# Shaping a nanobody against a DUF6438 domain

A leucine sits between a cysteine and a pair of glycines in a loop of our target, a DUF6438 domain-containing protein from Allomuricauda flava. The binder, a nanobody, reaches around this leucine and onto neighbouring strands and loops rich in lysine and arginine. All structures and effects on binding here are computed, not measured, and may be mistaken.

Target sequence: MIMTLVLFSCRTNEKVMGQEMANETLVSYSKGPCLGGRCPVYRLEVYVNGTYYLKKSKGAYSQRELEGKLSDDELKVLNQVLASIPSEVAPFKRIRDVPVTGLTYQGKKHRYHASRIEGPLHTINSRMEELVSTIHAR

Starting nanobody: QVQLVESGGGLVQAGGSLRLSCAASGSLSSIFSIGWYRQAPGKERELVAAIAAEDGDTYYADSVKGRFTISRDNAKNTVYLQMNSLKPEDTAVYYCAADDQERVRWYWGQGTQVTVSS

The predicted pose of the binder on its target:
Amino acid sequence: MIMTLVLFSCRTNEKVMGQEMANETLVSYSKGPCLGGRCPVYRLEVYVNGTYYLKKSKGAYSQRELEGKLSDDELKVLNQVLASIPSEVAPFKRIRDVPVTGLTYQGKKHRYHASRIEGPLHTINSRMEELVSTIHAR
Amino acid sequence: QVQLVESGGGLVQAGGSLRLSCAASGSLSSIFSIGWYRQAPGKERELVAAIAAEDGDTYYADSVKGRFTISRDNAKNTVYLQMNSLKPEDTAVYYCAADDQERVRWYWGQGTQVTVSS
Repeated sequence: MIMTLVLFSCRTNEKVMGQEMANETLVSYSKGPCLGGRCPVYRLEVYVNGTYYLKKSKGAYSQRELEGKLSDDELKVLNQVLASIPSEVAPFKRIRDVPVTGLTYQGKKHRYHASRIEGPLHTINSRMEELVSTIHAR
Repeated sequence: QVQLVESGGGLVQAGGSLRLSCAASGSLSSIFSIGWYRQAPGKERELVAAIAAEDGDTYYADSVKGRFTISRDNAKNTVYLQMNSLKPEDTAVYYCAADDQERVRWYWGQGTQVTVSS
């Protein structure tokens, strides 16, 4: 399975990189801005092979870009956590001046306010926040 | 790519008014907000006002609340800053800025000078 995916993914990824696709995305996680311009803002992309890309900013003042590869254990834990994502996307209504969190998995985009979620989504969001913090500390 | 073009700056006496315009073009679908920053000589660039693209929600720095109004015309992709009761300390270069939430980057205009004489 992984060997077959890597073979197709390598040919597809090379073509996709030349045509707007890189490695196949496992999960995309983002924390949106606030109007006051000082909220942490970031976007983490993790690919099926465990490589990642993190872009962070602090308002208009600074930006960081980090890339690397998750350990096999980190990727395994991430896949286990992602398996508990709700299969249905809940309706979302934005609250004024509260950052929007985005989580995309298997083509389904969940939008929410991290302070307003419970249950499986809360658990997943907490693990994604920990992952971003761990990557940033490296 | 996003392009921002400011206009409307100039010289005005204290107590007067000016209206700045910021025309936005390009790939705007992931823009979270458009706003105004200003930079006076010897000072850091500071946020003055911003308006959210999705719902039109607004933010103002305390120093301009009640005097400045940010607004938008979605048909023209243009954001305005109405500046009333201007003071000498409002003298600065004013920059339009767009916050792209998906690309996690900022786009800036060229700046327009506002000078308030006493």

Numbering is sequential along each chain and follows no antibody scheme. At the outset, binder Phe32, Ala52, Asp57 and Tyr59 surround that leucine, target Leu35, while binder Val104 in CDR3 lies against the target's strands. Substitutions are always in the binder, and each variant is compared with the baseline, the best design so far.

## p.Phe32Leu + p.Asp99Glu + p.Arg105Asn

Computed binding goes down sharply. In the baseline, CDR1's Phe32 covers target Pro33, Cys34 and Leu35, and CDR3's Asp99 also meets target Pro33. Leucine offers less flat surface than a ring, but the variant has no reliable pose in which to check that explanation.

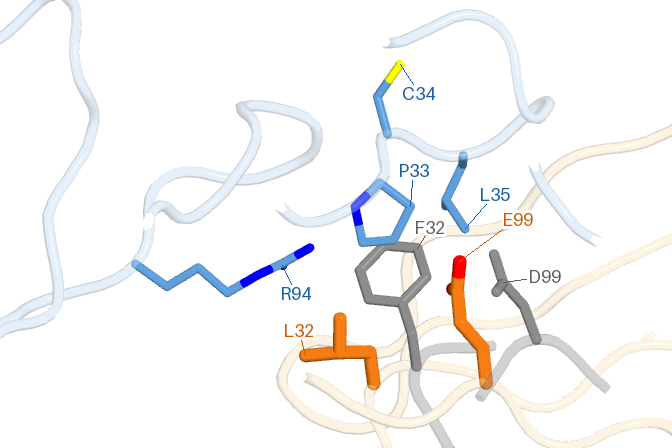
p.Phe32Leu + p.Asp99Glu near target Pro33, Cys34 and Leu35, with old side chains gray, new ones orange and target residues blue. The close-ups each come from a single predicted structure, whose polar contacts are dashed; the text counts only contacts that most of the models share.

## p.Ile51Val + p.Ala52Thr + p.Val104Phe + p.Arg105Lys

This variant is far inferior by the score and cannot be placed with confidence. Two small contact residues grow: Ala52, against target Leu35, and Val104, against target Tyr42, Lys55 and Lys56. Crowding at either is plausible, whereas binder positions 51 and 105 only graze the target.

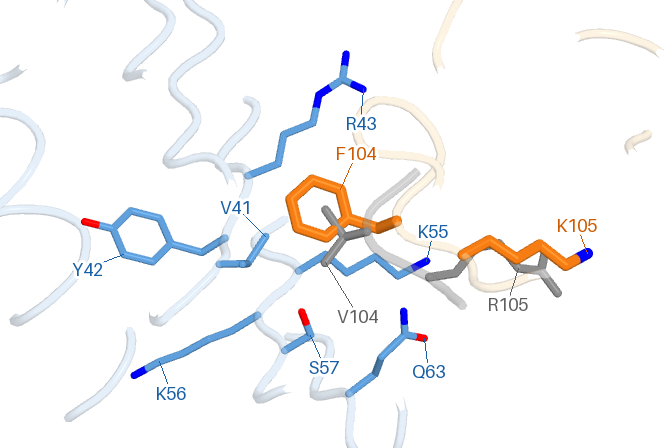
p.Val104Phe + p.Arg105Lys beside target Tyr42, Lys55 and Lys56.

## p.Ala50Asn + p.Asp99Val + p.Trp106Val

The modelled interaction gets stronger, and this variant becomes the baseline. Where Ala50 only brushes target Leu35, Asn50 packs against it and hydrogen-bonds to its backbone. Val99 keeps the contact with target Pro33, and a nonpolar side chain may suit that ring better than a carboxylate.

Val106 still touches target Ala60 but gives up tryptophan's packing and backbone hydrogen bond at target Gly59. Binder Val104 also reaches target Val41. No single substitution can take the credit.

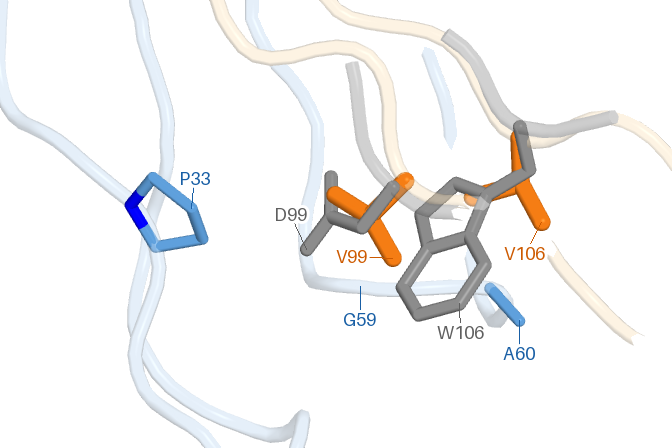
p.Trp106Val + p.Asp99Val with target Pro33, Gly59 and Ala60.

## p.Tyr59Gln + p.Gln101Phe + p.Val104Tyr

Computed binding falls steeply, and no dependable pose emerges. Binder Tyr59 loses the ring that lies over target Leu35 and Gly36. New rings appear at binder position 101, by target Pro33, and at 104, where valine's close surroundings may leave little room.

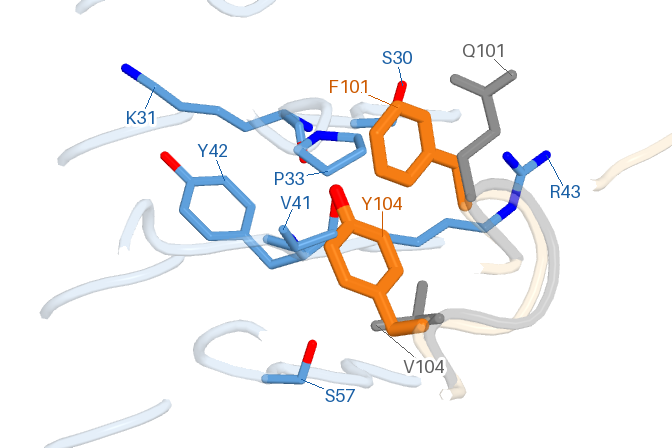
p.Val104Tyr + p.Gln101Phe, laid onto the earlier pose near target Pro33, Val41 and Tyr42.

## p.Phe32Tyr + p.Ser33Arg + p.Ile51Leu + p.Tyr59Lys

The modelled interaction becomes much weaker. All four binder positions border target Leu35, with 32 and 59 making the substantial contacts. Arginine and lysine bring positive charge toward an already basic site, a possible cause, though the uncertain placement leaves this open.

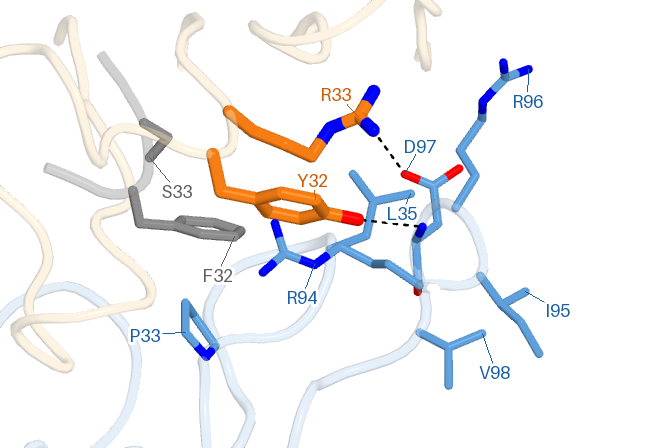
p.Phe32Tyr + p.Ser33Arg near target Leu35, Arg94, Arg96 and Asp97.

## p.Phe32Ile + p.Asn50Trp + p.Val104Phe

By the score, this variant is greatly inferior, with no convincing pose. It removes the ring from binder position 32 and replaces Asn50, which bonds to the backbone of target Leu35, with bulky tryptophan. Phenylalanine at binder position 104 accompanies a large loss for the second time.

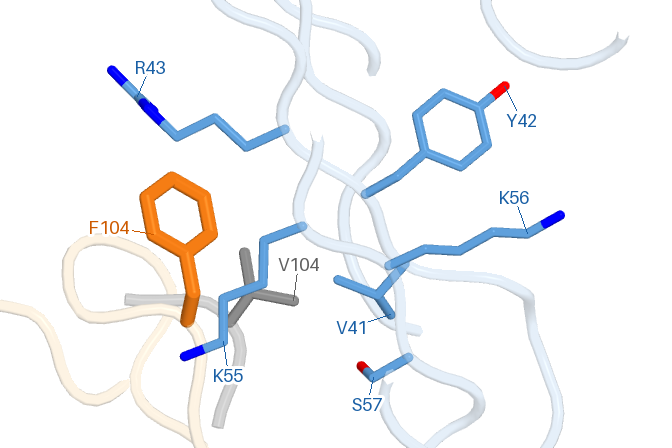
p.Val104Phe, laid onto the earlier pose beside target Val41, Tyr42 and Lys55.

## p.Asn50Ala + p.Asp57Thr + p.Asp100Glu + p.Arg105Lys

Computed binding goes up, and these substitutions are carried forward. Ala50 returns, packing against target Leu35 without asparagine's hydrogen bond. Thr57 keeps its own contact with that leucine but gives up aspartate's salt bridge to target Arg96. Binder Glu100 and Lys105 touch the target only lightly.

Elsewhere, binder Glu54, Asp55 and Glu102 gain salt bridges with target Arg94, Arg96 and Lys109, respectively. Binder Gln101 and Val106 lose packing, and binder Arg103 loses a backbone hydrogen bond. The new charge pairs may outweigh these losses, so a substitution's effect needs reading across the whole interface.

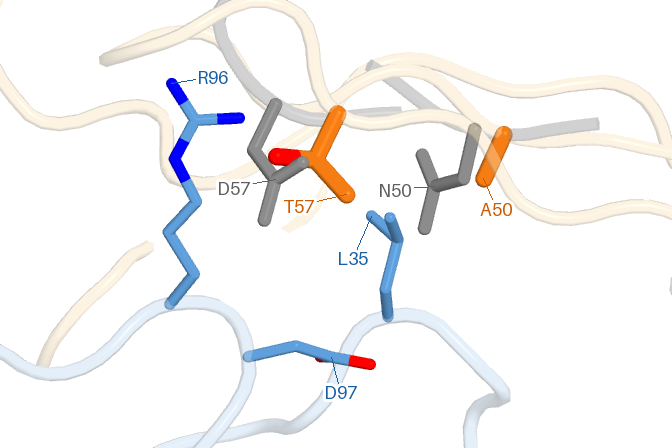
p.Asp57Thr + p.Asn50Ala with target Leu35, Arg96 and Asp97.

## p.Ala52Phe + p.Thr58Ser + p.Arg103Ser + p.Val104Asp

A large drop in computed binding follows, and the pose is unresolved. Phe52 adds bulk where alanine already meets target Leu35. Asp104 puts a charge where valine packs against target Val41, Tyr42 and their neighbours, and shedding water there could be costly. Binder positions 58 and 103 have little contact to lose.

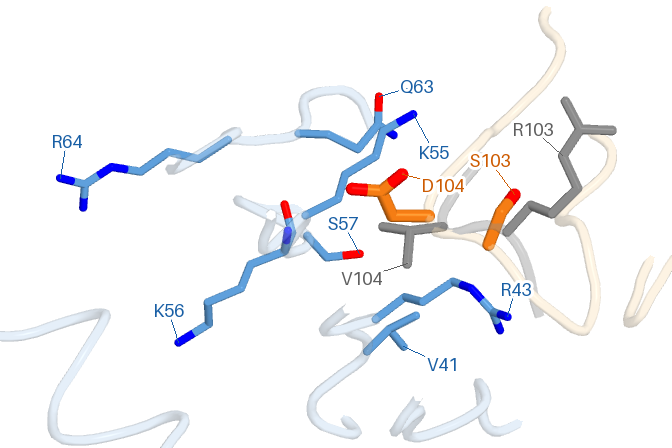
p.Val104Asp + p.Arg103Ser, laid onto the earlier pose near target Val41, Arg43 and Lys55.

## p.Ser33Asp + p.Asp55Asn + p.Glu100Gln + p.Val106Pro

The variant proves far inferior by the score and lacks a trustworthy pose. Asn55 cannot reproduce aspartate's salt bridge to target Arg96. The other positions make only glancing contact, although Asp33 brings charge near target Leu35 and Pro106 could distort CDR3.

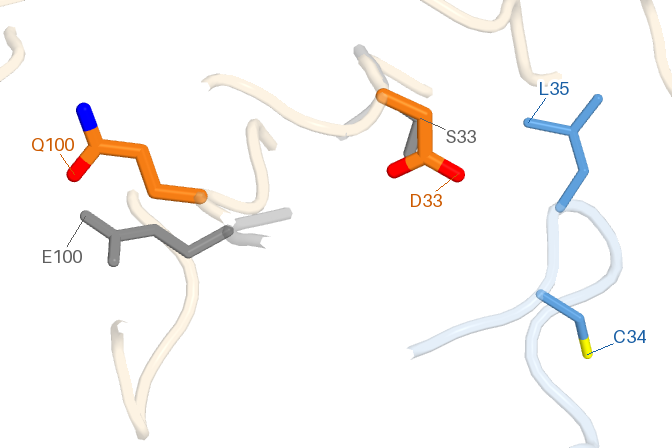
p.Ser33Asp + p.Glu100Gln, laid onto the earlier pose by target Cys34 and Leu35.

## p.Phe32Ser + p.Asp55Val + p.Arg103Phe + p.Val104Ile

The modelled interaction weakens greatly, leaving no clear placement. The binder loses both its ring over target Pro33 to Leu35 and the charge that pairs with target Arg96. Either might suffice, so this says little about the conservative Ile104, or about Phe103 at a position without steady contact.

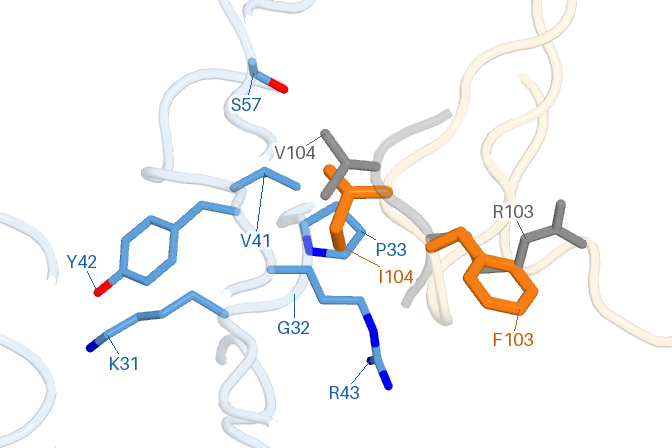
p.Val104Ile + p.Arg103Phe, laid onto the earlier pose near target Pro33, Val41 and Tyr42.

## p.Thr57Ser + p.Tyr59Gly + p.Val104Leu + p.Val106Leu

Computed binding is about unchanged, and the baseline stays. The nanobody, however, settles in a different pose. Binder Ser57 and Gly59 leave target Leu35, with Gly59 making a backbone hydrogen bond to target Ala83. Binder Leu104 meets target Arg127, and binder Leu106 meets target Lys76 and Val77. The tie therefore does not show that the original site tolerates these substitutions.

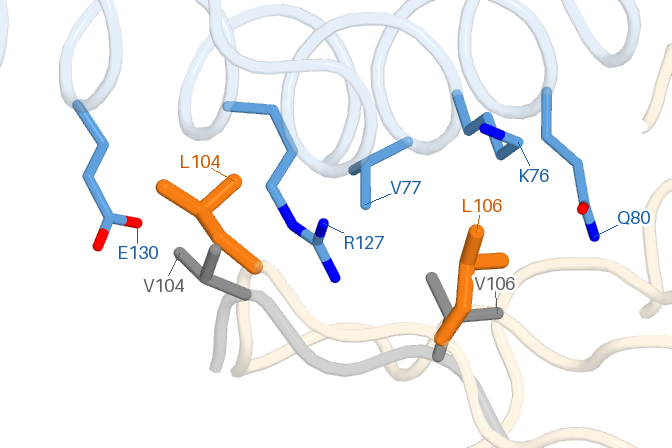
p.Val104Leu + p.Val106Leu, with the old binder laid onto the new pose by target Lys76, Val77 and Arg127.

## p.Asp55His + p.Thr57Pro + p.Thr58Asn

Here computed binding goes far down. The pose changes, and none of these CDR2 positions keeps a steady contact. Binder position 55 loses its salt bridge to target Arg96, and 57 its packing against target Leu35. Proline's constrained backbone may also reshape the loop.

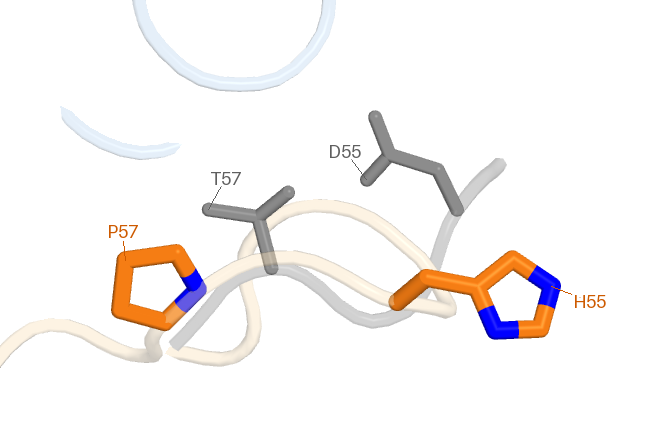
p.Thr57Pro + p.Asp55His, with the old binder laid onto the new pose and no target residue close enough to draw.

## p.Ser30Gly + p.Phe32Tyr + p.Ala53Val

This variant is superior by the score and becomes the baseline. Tyr32 preserves phenylalanine's packing against target Pro33, Cys34 and Leu35, and adds hydrogen bonds to the backbone of target Leu35 and to target Asp97. Binder Ala50 loses its packing against that leucine.

Binder Gly30 and Val53 make no steady contact, so tyrosine is the likeliest contributor, although it is not tested alone. The earlier loss involving p.Phe32Tyr probably reflects its companion substitutions.

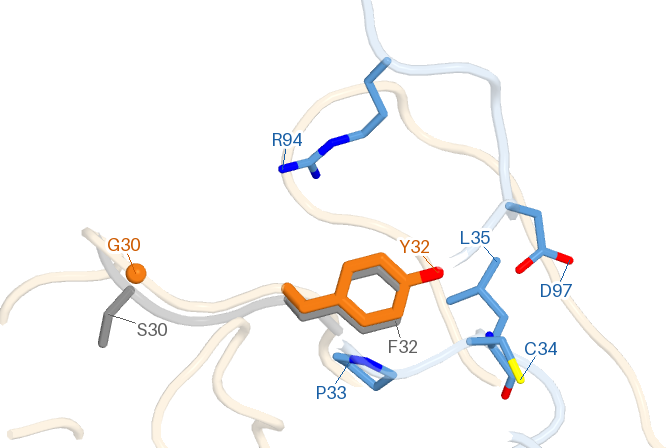
p.Phe32Tyr + p.Ser30Gly with target Pro33, Cys34, Leu35 and Asp97.

## p.Ala50Phe + p.Thr57Asn + p.Val104Thr

Computed binding drops heavily, with no credible pose. Phe50 may crowd target Leu35. Asn57 replaces a threonine that now both packs against that leucine and hydrogen-bonds to target Arg96. Thr104 keeps valine's shape but swaps a packing methyl for a hydroxyl.

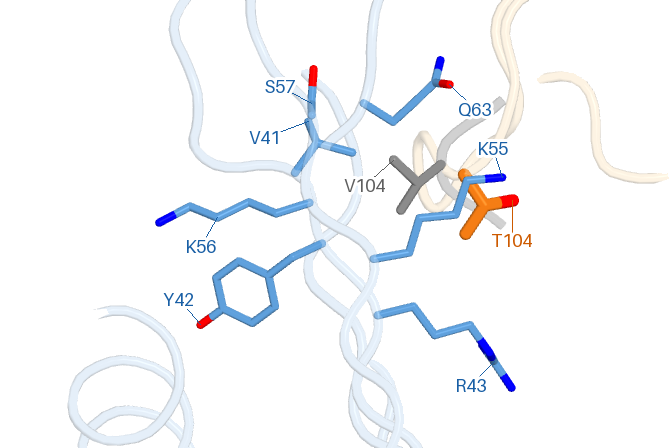
p.Val104Thr, laid onto the earlier pose among target Val41, Tyr42 and Lys55.

## p.Ser33Thr + p.Tyr59Val + p.Val106Leu

The modelled interaction is much weaker, and its geometry is uncertain. Binder Ser33 and Val106 only skim the target, which makes binder position 59 the main suspect. Valine probably cannot span target Leu35 and Gly36 as tyrosine does.

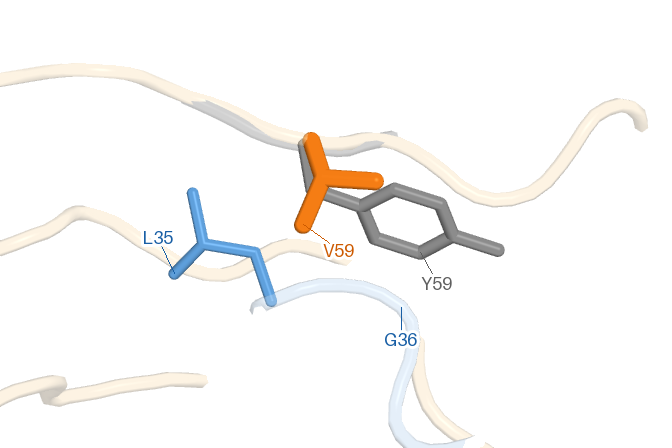
p.Tyr59Val, laid onto the earlier pose beside target Leu35 and Gly36.

## p.Tyr32Leu + p.Ser33Ile + p.Thr58Phe

By the score, the result is far inferior, and no firm pose is found. Leu32 has neither tyrosine's ring nor its hydroxyl to offer target Leu35 and Asp97. Binder Ile33 and Phe58 add bulk at the edge of the same leucine, which may compound the loss.

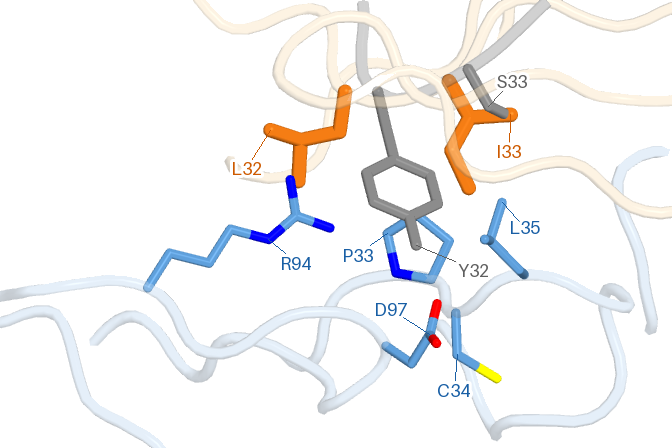
p.Tyr32Leu + p.Ser33Ile near target Pro33, Leu35 and Asp97.

## p.Ile34Met + p.Thr57Asp + p.Glu100Asp + p.Val106Glu

Computed binding goes down a long way. Binder Asp57 packs against target Leu35 and Arg96 but lacks threonine's hydrogen bond and forms no salt bridge. Binder Met34 and Asp100 have no steady contact, and Glu106 only grazes the target.

In CDR3, binder Gln101 trades a hydrogen bond to target Arg94 for packing against target Pro33. Binder Glu102 loses its salt bridge to target Lys109, and the backbone bond to target Lys55 passes from binder Val104 to Arg103. This rearrangement may explain the loss, and added negative charge does not guarantee pairing with a basic site.

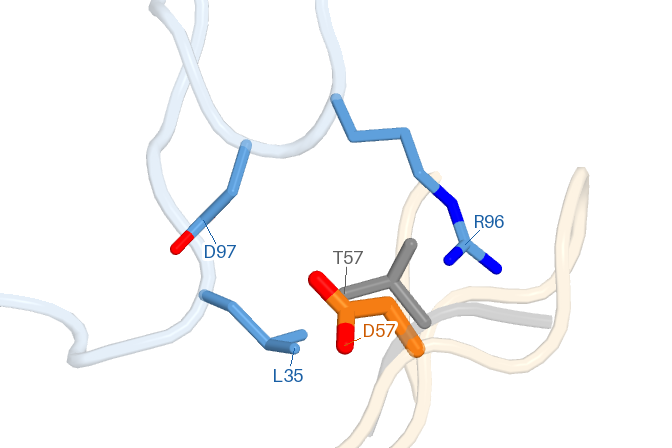
p.Thr57Asp with target Leu35, Arg96 and Asp97.

## p.Thr57Gln + p.Tyr59Met + p.Val104His

The modelled interaction gets far weaker, with no reliable placement. Flexible side chains replace binder Thr57 and Tyr59 beside target Leu35. A polar ring replaces binder Val104 against target Val41 and Tyr42. Any of the three could spoil the fit.

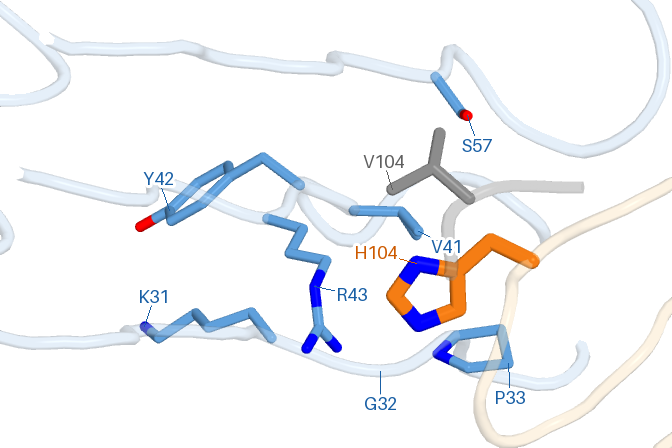
p.Val104His near target Val41, Tyr42 and Ser57.

## The resulting design

The best design overall is the baseline established by p.Ser30Gly + p.Phe32Tyr + p.Ala53Val, which also carries p.Asp57Thr + p.Asp99Val + p.Asp100Glu + p.Arg105Lys + p.Trp106Val. It is far superior to the start by the score, though its predicted interface is only moderately confident.

Final nanobody: QVQLVESGGGLVQAGGSLRLSCAASGSLSGIYSIGWYRQAPGKERELVAAIAVEDGTTYYADSVKGRFTISRDNAKNTVYLQMNSLKPEDTAVYYCAAVEQERVKVYWGQGTQVTVSS

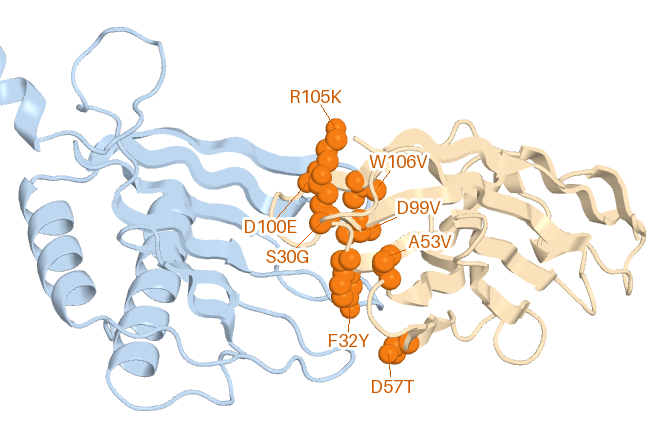
The whole final complex, with the target pale blue, the binder pale orange and side chains that differ from the start as orange spheres.

## What this target wants

The predictions favor enclosing the target's Leu35 loop. That means aromatic rings at binder positions 32 and 59, preferably tyrosines, with a small Ala52, a compact Thr57 and Val99 against target Pro33. On the strands they favor binder Val104, since no variant replacing it keeps a reliable pose at this site.

Around these contacts, binder Glu54 pairs with target Arg94, and binder Glu102 with target Arg43 and Lys109. Binder Gln101 and Thr57 hydrogen-bond to target Arg94 and Arg96, respectively. Framework Tyr37, Arg45 and Trp108 cover target Ala60 and Tyr61, and framework Leu47 meets target Gly36.

Because the substitutions come in groups, the cautions are inferences. The predictions favor keeping binder Ser33 and Asp55, and avoiding bulky rings at binder positions 50, 52 and 104, polar side chains at 104, and loss of the ring at 32 or 59.